Researcher: The target is acylphosphatase from Roseobacter sp.: MTASITLTGVLGPAPMLPWIEGHAAKLGIRMRVISASQTCIRFEATGAEEMLQALTLGCSLGPHGVWVETADLTTL

The starting antibody Fv, numbered sequentially along each chain, is: VH: QVQLVQSGGGVVQPGRSLKLSCLASGYTFSISLMNWVKQRPGRGLEWIGRIFVFFDEIHYNQDFKDRFTISRDKSKNTLYLQMNSLRPEDTAVYYCARLFRRILEDWGQGTLVTVSS VL: DIQMTQSPSTLSASVGDRVTITCKASENINSLLSWYQQKPGKAPKLLIYGASSLQTGVPSRFSGSGSGTDFTLTISSLQPDDFATYYCGQTYSEPYTFGQGTKVEVK

Predicted structure:
């Protein structure tokens, strides 16, 4: 299953992107960053549906110093 | 419909241990953020910590980190609170609660723990 | 840690009164503030989330306002079922913290 995941908020791409990649790896998710800014990160992710939902939930918390306002998962 | 059914409380002597349970239903427990919250008699609410169930990733309130351990069993849809070296000030009602979209939305009925000689 | 301060601690009111409870955060929490109602022997019940959004099943006489550090819960016309203790709580930053509570009791 392939999905687009969009995060909005006050994001620090430097700590946020490695955090996302680390959790995706633990879930067996293959991902590709589409765009990343201080307010929006978009990436495509391929994996089992339950694992994609877990990643999206985890992203809503993020690492220290990141505030995620929205985290949306859209199936492609 | 989300339900959190708690058990495992009681009266215990100081220095003893107790393990509380919180049985979850009506949602996918394995991909949830679960919390424990303490309420002393006549006092407000204190957050103990939370677990991201899937990753077994736990964050504690520093005031509880030394003596309390959060755990879960995904196959039983059950969240646990292990409380060690209990003191009279641990006398309280303990709630489990589900964090959903940054909101402590769903709460268990509470479990009374009484620590006295 | 973010401290949450409620006012007043106790409030005596009659049915039909307009009741206002305030909650102040020690630092900016955006709008990640919830209001809870608790009756004796019961768990907290979510009333308001996101500072101003009404939880499903909660009567429209309850409303919330504010952002940043200053928040208000209002009951427009107090009903008998509304005599309870009210808490604010923030989930902006760990540790999550709560106000000390406001008891609304019969005048």
């Amino acid at each position: 299953m392939t999905a687009s995941i969009t995060l909005t908020g006050v994001l620090g791409p430097a700590p946020m992107l490695p955090w996302i990649e680390g959790h995706a790896a633990k879930l067996g998710i293959r991902m590709r960053v589409i765009s990343a800014s201080q307010t929006c990160i978009r990436f495509e992710a391929t994996g089992a549906e339950e694992m994609l939902q877990a990643l999206t939930l985890g992203c809503s918390l993020g690492p220290h110093g990141v505030w995620v306002e929205t985290a949306d998962l859209t199936t492609l | 419909q989300v339900q959190l059914v708690q058990s495992g409380g009681g009266v215990v002597q100081p220095g003893r241990s107790l393990k509380l349970s919180c049985l979850a239903s009506g949602y996918t427990f394995s991909i949830s953020l679960m919390n424990w919250v303490k309420q002393r008699p006549g006092r407000g609410l204190e957050w103990i910590g939370r677990i991201f169930v899937f990753f077994d990733e736990i964050h504690y309130n520093q005031d509880f980190k030394d003596r309390f351990t959060i755990s879960r069993d995904k196959s039983k849809n059950t969240l646990y609170l292990q409380m060690n070296s209990l003191r009279p000030e641990d006398t309280a009602v303990y709630y489990c609660a589900r964090l959903f979209r940054r909101i402590l939305e769903d709460w268990g009925q509470g479990t009374l723990v009484t620590v006295s000689s | 840690d973010i401290q949450m301060t409620q006012s007043p601690s106790t409030l005596s009111a009659s049915v039909g009164d307009r009741v206002t409870i305030t909650c102040k955060a020690s630092e900016n929490i955006n709008s990640l503030l919830s209001w809870y109602q608790q009756k004796p022997g019961k768990a907290p019940k979510l009333l308001i989330y996101g500072a101003s959004s009404l939880q499903t099943g909660v009567p429209s006489r309850f409303s919330g306002s504010g952002s940043g550090t200053d928040f208000t819960l209002t009951i427009s016309s107090l009903q008998p079922d509304d005599f309870a203790t009210y808490y604010c709580g923030q989930t902006y930053s760990e540790p999550y913290t709560f106000g000390q509570g406001t008891k609304v009791e019969v005048k």

All structures and outcomes here come from computation, not from measurement.

What does VL L32A do?

Modeller: Predicted binding is stronger. The starting design has no reliable placement on the target, whereas this one settles with VL Ala32, in CDR-L1, against target Trp67. A small side chain probably leaves room for the bulky indole ring. This becomes the working design.

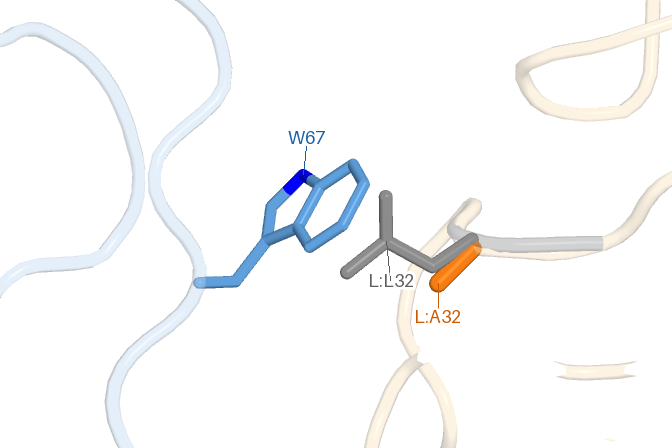
VL L32A beside target Trp67, with the old binder laid onto the new pose, the old side chain gray, the new one orange and the target blue. Dashes in these pictures mark polar contacts in a single prediction; only those that persist from model to model count as bonds in the text.

Researcher: What about VH R101L+R102K, in CDR-H3?

Modeller: It ranks worse. VH Arg102 hydrogen-bonds to the backbone of target Ser60, Leu61 and Val66 and lies against Leu61 and Trp67; lysine only rests on Ser60. VH Arg101 has no stable partner, and its replacement just grazes target Ala71. VH Ile31 gains contact with target Glu50. Losing arginine's branched hydrogen-bond donors at 102 is a plausible cost, but the swaps come together.

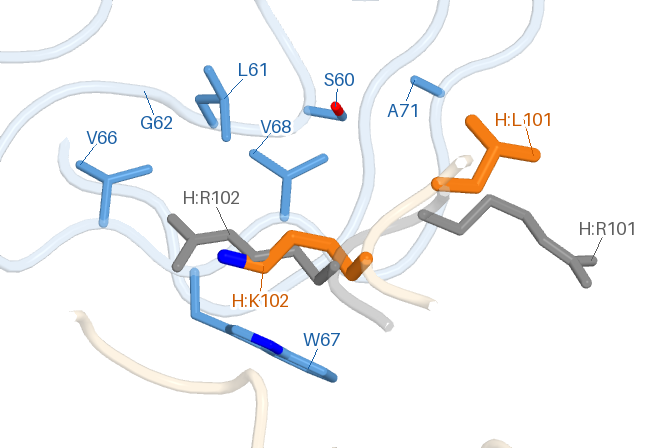
VH R101L+R102K with target Ser60, Leu61, Val66, Trp67 and Ala71.

Researcher: And VH F52A, in CDR-H2?

Modeller: Computed binding goes down. The phenyl ring covers target Leu57 and Gly58 on a helix, while alanine merely brushes Leu61. VH Arg50 picks up contact with that leucine, but VH Arg102 loses its hydrogen bond to it. A methyl group seems too small to fill the space over the glycine.

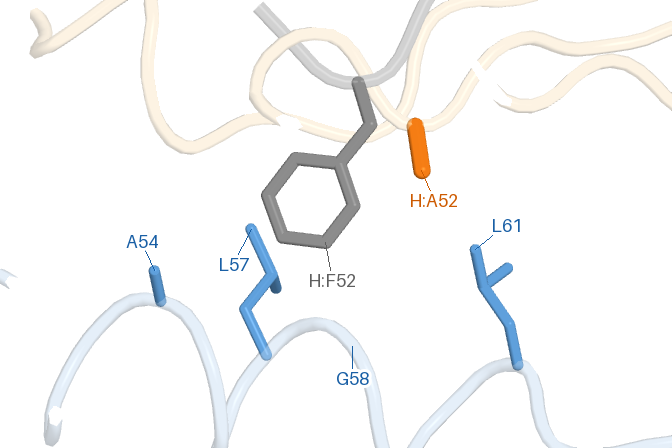
VH F52A with target Ala54, Leu57, Gly58 and Leu61.

Researcher: How does VH L99I + VL A32K fare?

Modeller: It is strongly disfavored by the calculation. Beforehand, VH Leu99 in CDR-H3 skims target Leu61 and VL Ala32 meets target Trp67; afterwards there is no dependable pose to inspect. Lysine may crowd the tryptophan, though the change in branching at VH 99 could also matter.

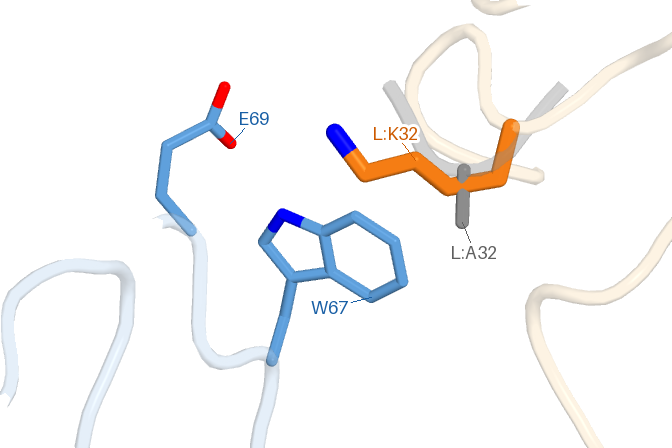
VL A32K with target Trp67 and Glu69.

Researcher: What happens with VH I31Y+S32F, in CDR-H1?

Modeller: Predicted affinity decreases sharply. VH Ile31 normally sits against target Gln53 and Ala54, and VH Ser32 only just reaches target Leu57. With both made aromatic, the binder's placement becomes uncertain. Perhaps the rings cannot fit so close to the helix, but neither can be blamed individually.

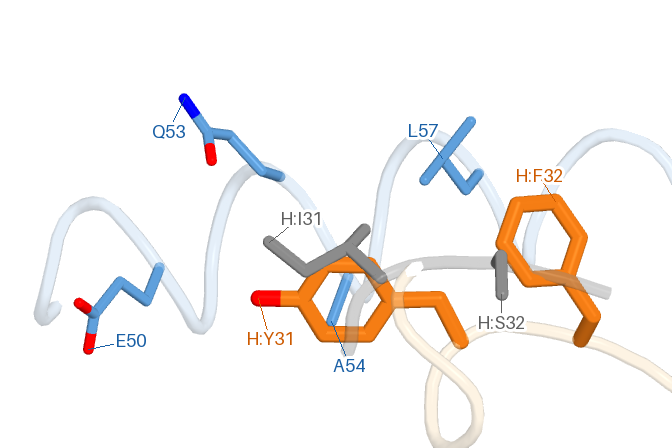
VH I31Y+S32F with target Glu50, Gln53, Ala54 and Leu57.

Researcher: What does VH R101L do alone?

Modeller: The design ranks worse. VH Arg101 has no lasting contact to lose, yet with leucine the complex has no trustworthy pose. The contacts don't explain this result. The working design still carries only VL L32A.

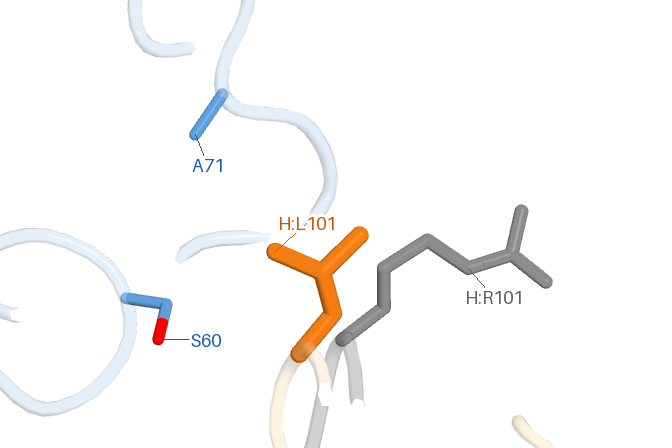
VH R101L with target Ser60 and Ala71.

Researcher: And VH F55L + VL N30Y?

Modeller: Computed binding goes up by a large margin. In CDR-H2, VH Leu55 keeps the contacts phenylalanine makes with target Lys26 and Leu27. In CDR-L1, VL Asn30 touches only target Trp67, while tyrosine reaches Val10 as well. VH Ile31 also gains target Glu50. The tyrosine ring may cover more hydrophobic surface, and leucine may fit its site more easily, but their shares cannot be separated. Both swaps enter the working design.

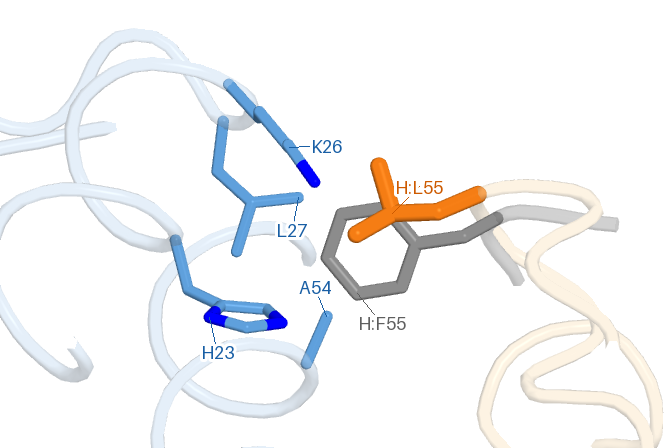
VH F55L with target His23, Lys26, Leu27 and Ala54.

Researcher: What does VH R101L do on this background?

Modeller: Predicted affinity increases. Where arginine finds no steady partner, VH Leu101 now rests on target Thr70, in a strand. VL Ser31 gains contact with target Trp67, while VH Ile31 lets go of target Glu50 and Ala54. Since the same swap is disfavored earlier, its value appears to depend on the rest of the binder, which may now position leucine to meet threonine's nonpolar part. It joins the working design.

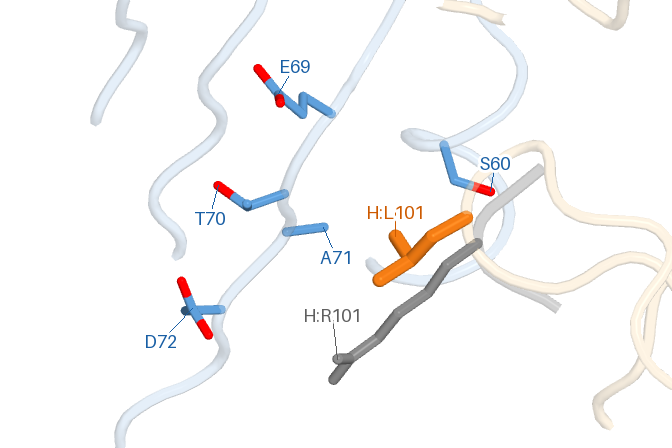
VH R101L with target Ser60, Glu69, Thr70, Ala71 and Asp72.

Researcher: How about VH L101Q+R102S?

Modeller: Predicted binding is much weaker. VH Gln101 hydrogen-bonds to the backbone of target Ala71, and VH Ser102 to that of Val68. These replace leucine's contact with target Thr70 and arginine's whole network around Ser60, Leu61, Val66 and Trp67. VH Phe100 also leaves target Leu57. The new bonds apparently cannot repay the lost bonding and packing.

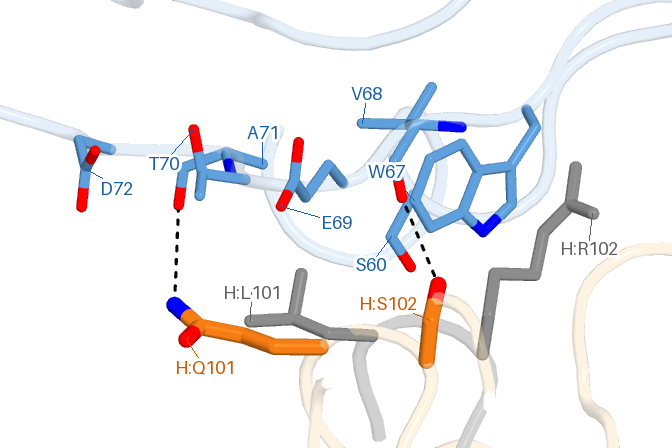
VH L101Q+R102S with target Ser60, Trp67, Val68, Thr70 and Ala71.

Researcher: What comes of VL A32Q?

Modeller: It ranks far worse. Glutamine keeps alanine's contact with target Trp67 and adds a hydrogen bond to it. Elsewhere, though, VH Phe52 loses target Leu57 and VH Leu101 loses target Thr70, while VH Ile31 regains target Ala54. The longer side chain seems to shift the binder, so that a local bond comes at the expense of packing farther away.

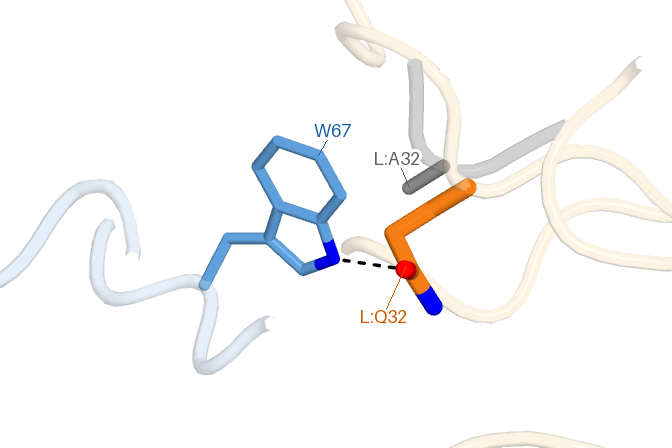
VL A32Q with target Trp67.

Researcher: And VH F52L+L99W?

Modeller: The calculation heavily disfavors it. VH Phe52 spans target Ala54, Leu57 and Gly58, whereas leucine meets Leu57 and Leu61. For all its size, VH Trp99 only trades a glancing touch on target Leu61 for one on Leu57. VH Ile31 and Phe100 both lose target Leu57, and target Glu50 passes from VH Phe54 to VH Ile31. Together the swaps appear to disturb the fit along the helix.

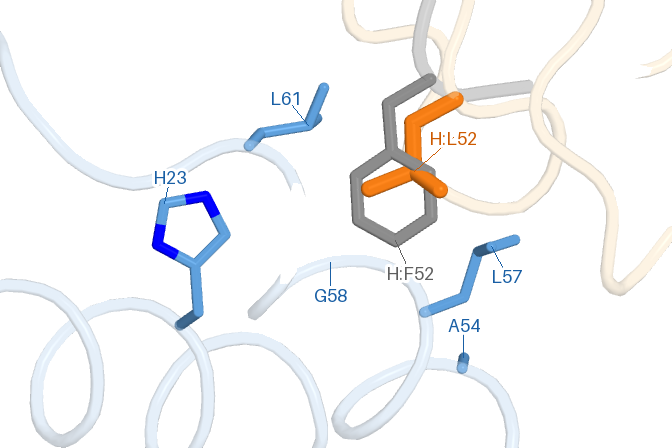
VH F52L with target His23, Ala54, Leu57, Gly58 and Leu61.

Researcher: What is the result of VH L101R + VL A32E?

Modeller: Computed binding goes down steeply. Restoring VH Arg101 gives up target Thr70 with no stable contact in return. VL Glu32, like glutamine, lies against target Trp67 and hydrogen-bonds to it. VH Ile31 gains target Ala54, but it and VH Phe52 lose Leu57, and VH Phe54 loses target Glu50. This fits a preference for a small residue at VL 32, although both swaps may contribute.

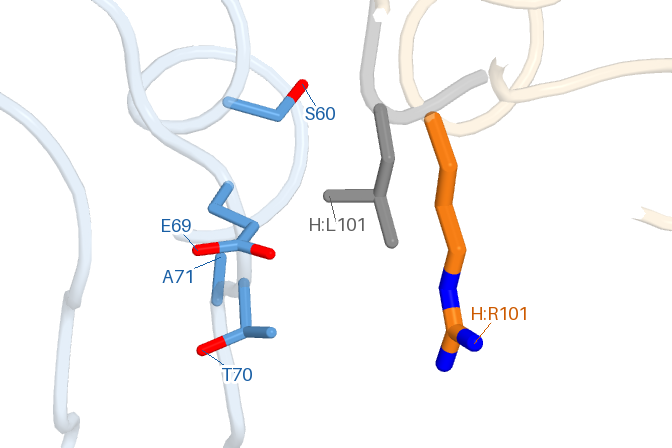
VH L101R with target Ser60, Glu69, Thr70 and Ala71.

Researcher: How does VH E57D+L101R compare?

Modeller: Predicted affinity decreases greatly. VH Glu57, in CDR-H2, hydrogen-bonds to target His23 and forms a salt bridge with Lys26. Aspartate has the same charge but is a carbon shorter, and it only grazes His23, suggesting that reach matters. VH Arg101 again forfeits target Thr70, so the cost cannot be assigned to aspartate alone. VH Phe54, VH Phe100 and VL Ser31 lose target Glu50, Leu57 and Trp67 respectively, while VH Ile31 gains Glu50 and Ala54.

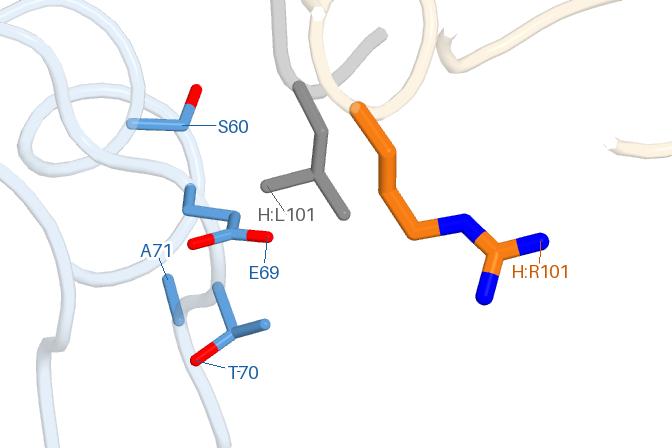
VH L101R near target Ser60, Glu69, Thr70 and Ala71.

Researcher: What about VH F100Y, in CDR-H3?

Modeller: Predicted binding is essentially unchanged. Either ring lies against target Leu57, and the added hydroxyl finds no hydrogen-bond partner on the target, so the shared ring probably does the work. The working design keeps phenylalanine.

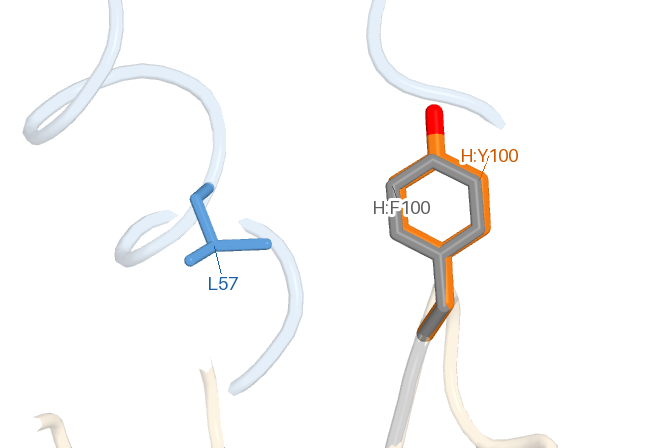
VH F100Y with target Leu57.

Researcher: And VH F52L by itself?

Modeller: That design ranks much worse. Phenylalanine's contacts with target Ala54, Leu57 and Gly58 disappear, and leucine holds nothing consistently. VH Ile31 moves from target Leu57 to Glu50 and Ala54, VH Phe54 loses target Glu50, and VH Leu101 loses target Thr70. With alanine also disfavored, hydrophobicity alone looks insufficient; a broad, flat ring probably suits this stretch of helix.

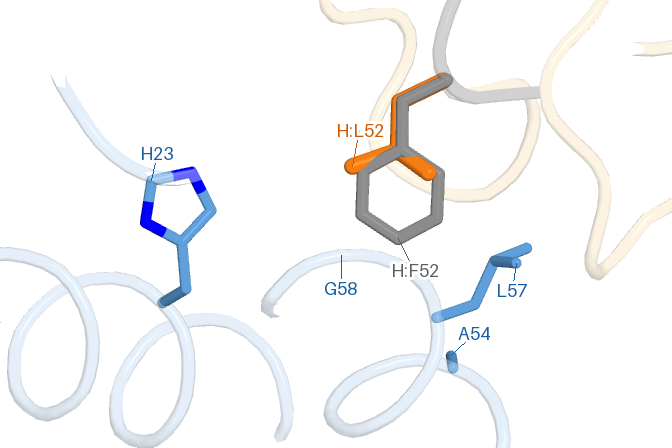
VH F52L with target His23, Ala54, Leu57 and Gly58.

Researcher: Which design is best overall?

Modeller: The working design with VH F55L+R101L and VL N30Y+L32A, which ranks far better than the start and has a confidently predicted interface. Its sequence is: VH: QVQLVQSGGGVVQPGRSLKLSCLASGYTFSISLMNWVKQRPGRGLEWIGRIFVFLDEIHYNQDFKDRFTISRDKSKNTLYLQMNSLRPEDTAVYYCARLFLRILEDWGQGTLVTVSS VL: DIQMTQSPSTLSASVGDRVTITCKASENIYSALSWYQQKPGKAPKLLIYGASSLQTGVPSRFSGSGSGTDFTLTISSLQPDDFATYYCGQTYSEPYTFGQGTKVEVK

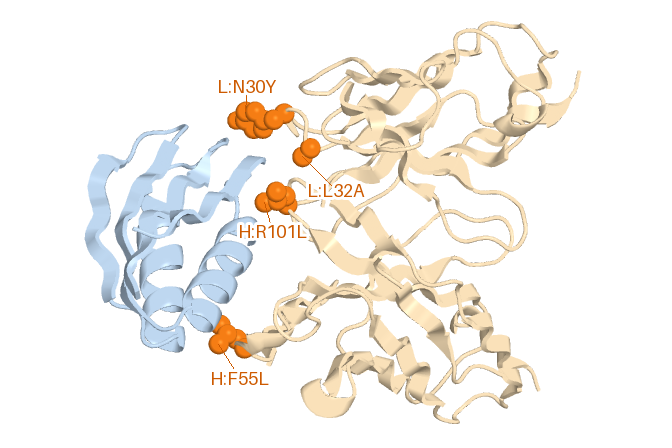
The whole final complex, with the target pale blue, the binder pale orange and the side chains that differ from the start as orange spheres.

Researcher: What does this target want from a binder?

Modeller: The predictions favor hydrophobic cover along the target helix from Glu50 to Leu61, supplied by VH Ile31, Leu33, Phe52, Phe54 and Phe100. Phenylalanine is preferred to alanine or leucine at VH 52, while VH 100 accepts tyrosine too. Nearby, VH Leu55 lies on target Lys26 and Leu27, and VH Glu57 offers an acid long enough to reach target His23 and Lys26.

Around target Trp67, they favor a small side chain at VL 32, accompanied by VL Tyr30, Ser31 and Tyr92, the last also hydrogen-bonding to the backbone of target Gly65. VH Arg102 bonds to the neighboring target backbone, and leucine at VH 101 helps once VH Leu55 and VL Tyr30 are present. Support for VH Leu55, Glu57, Arg102 and VL Tyr30 is less direct, since those positions change only in paired swaps.

The calculation disfavors longer side chains at VL 32, even ones that add a hydrogen bond, as well as paired aromatics at VH 31 and 32 and designs that trade established packing for isolated polar contacts.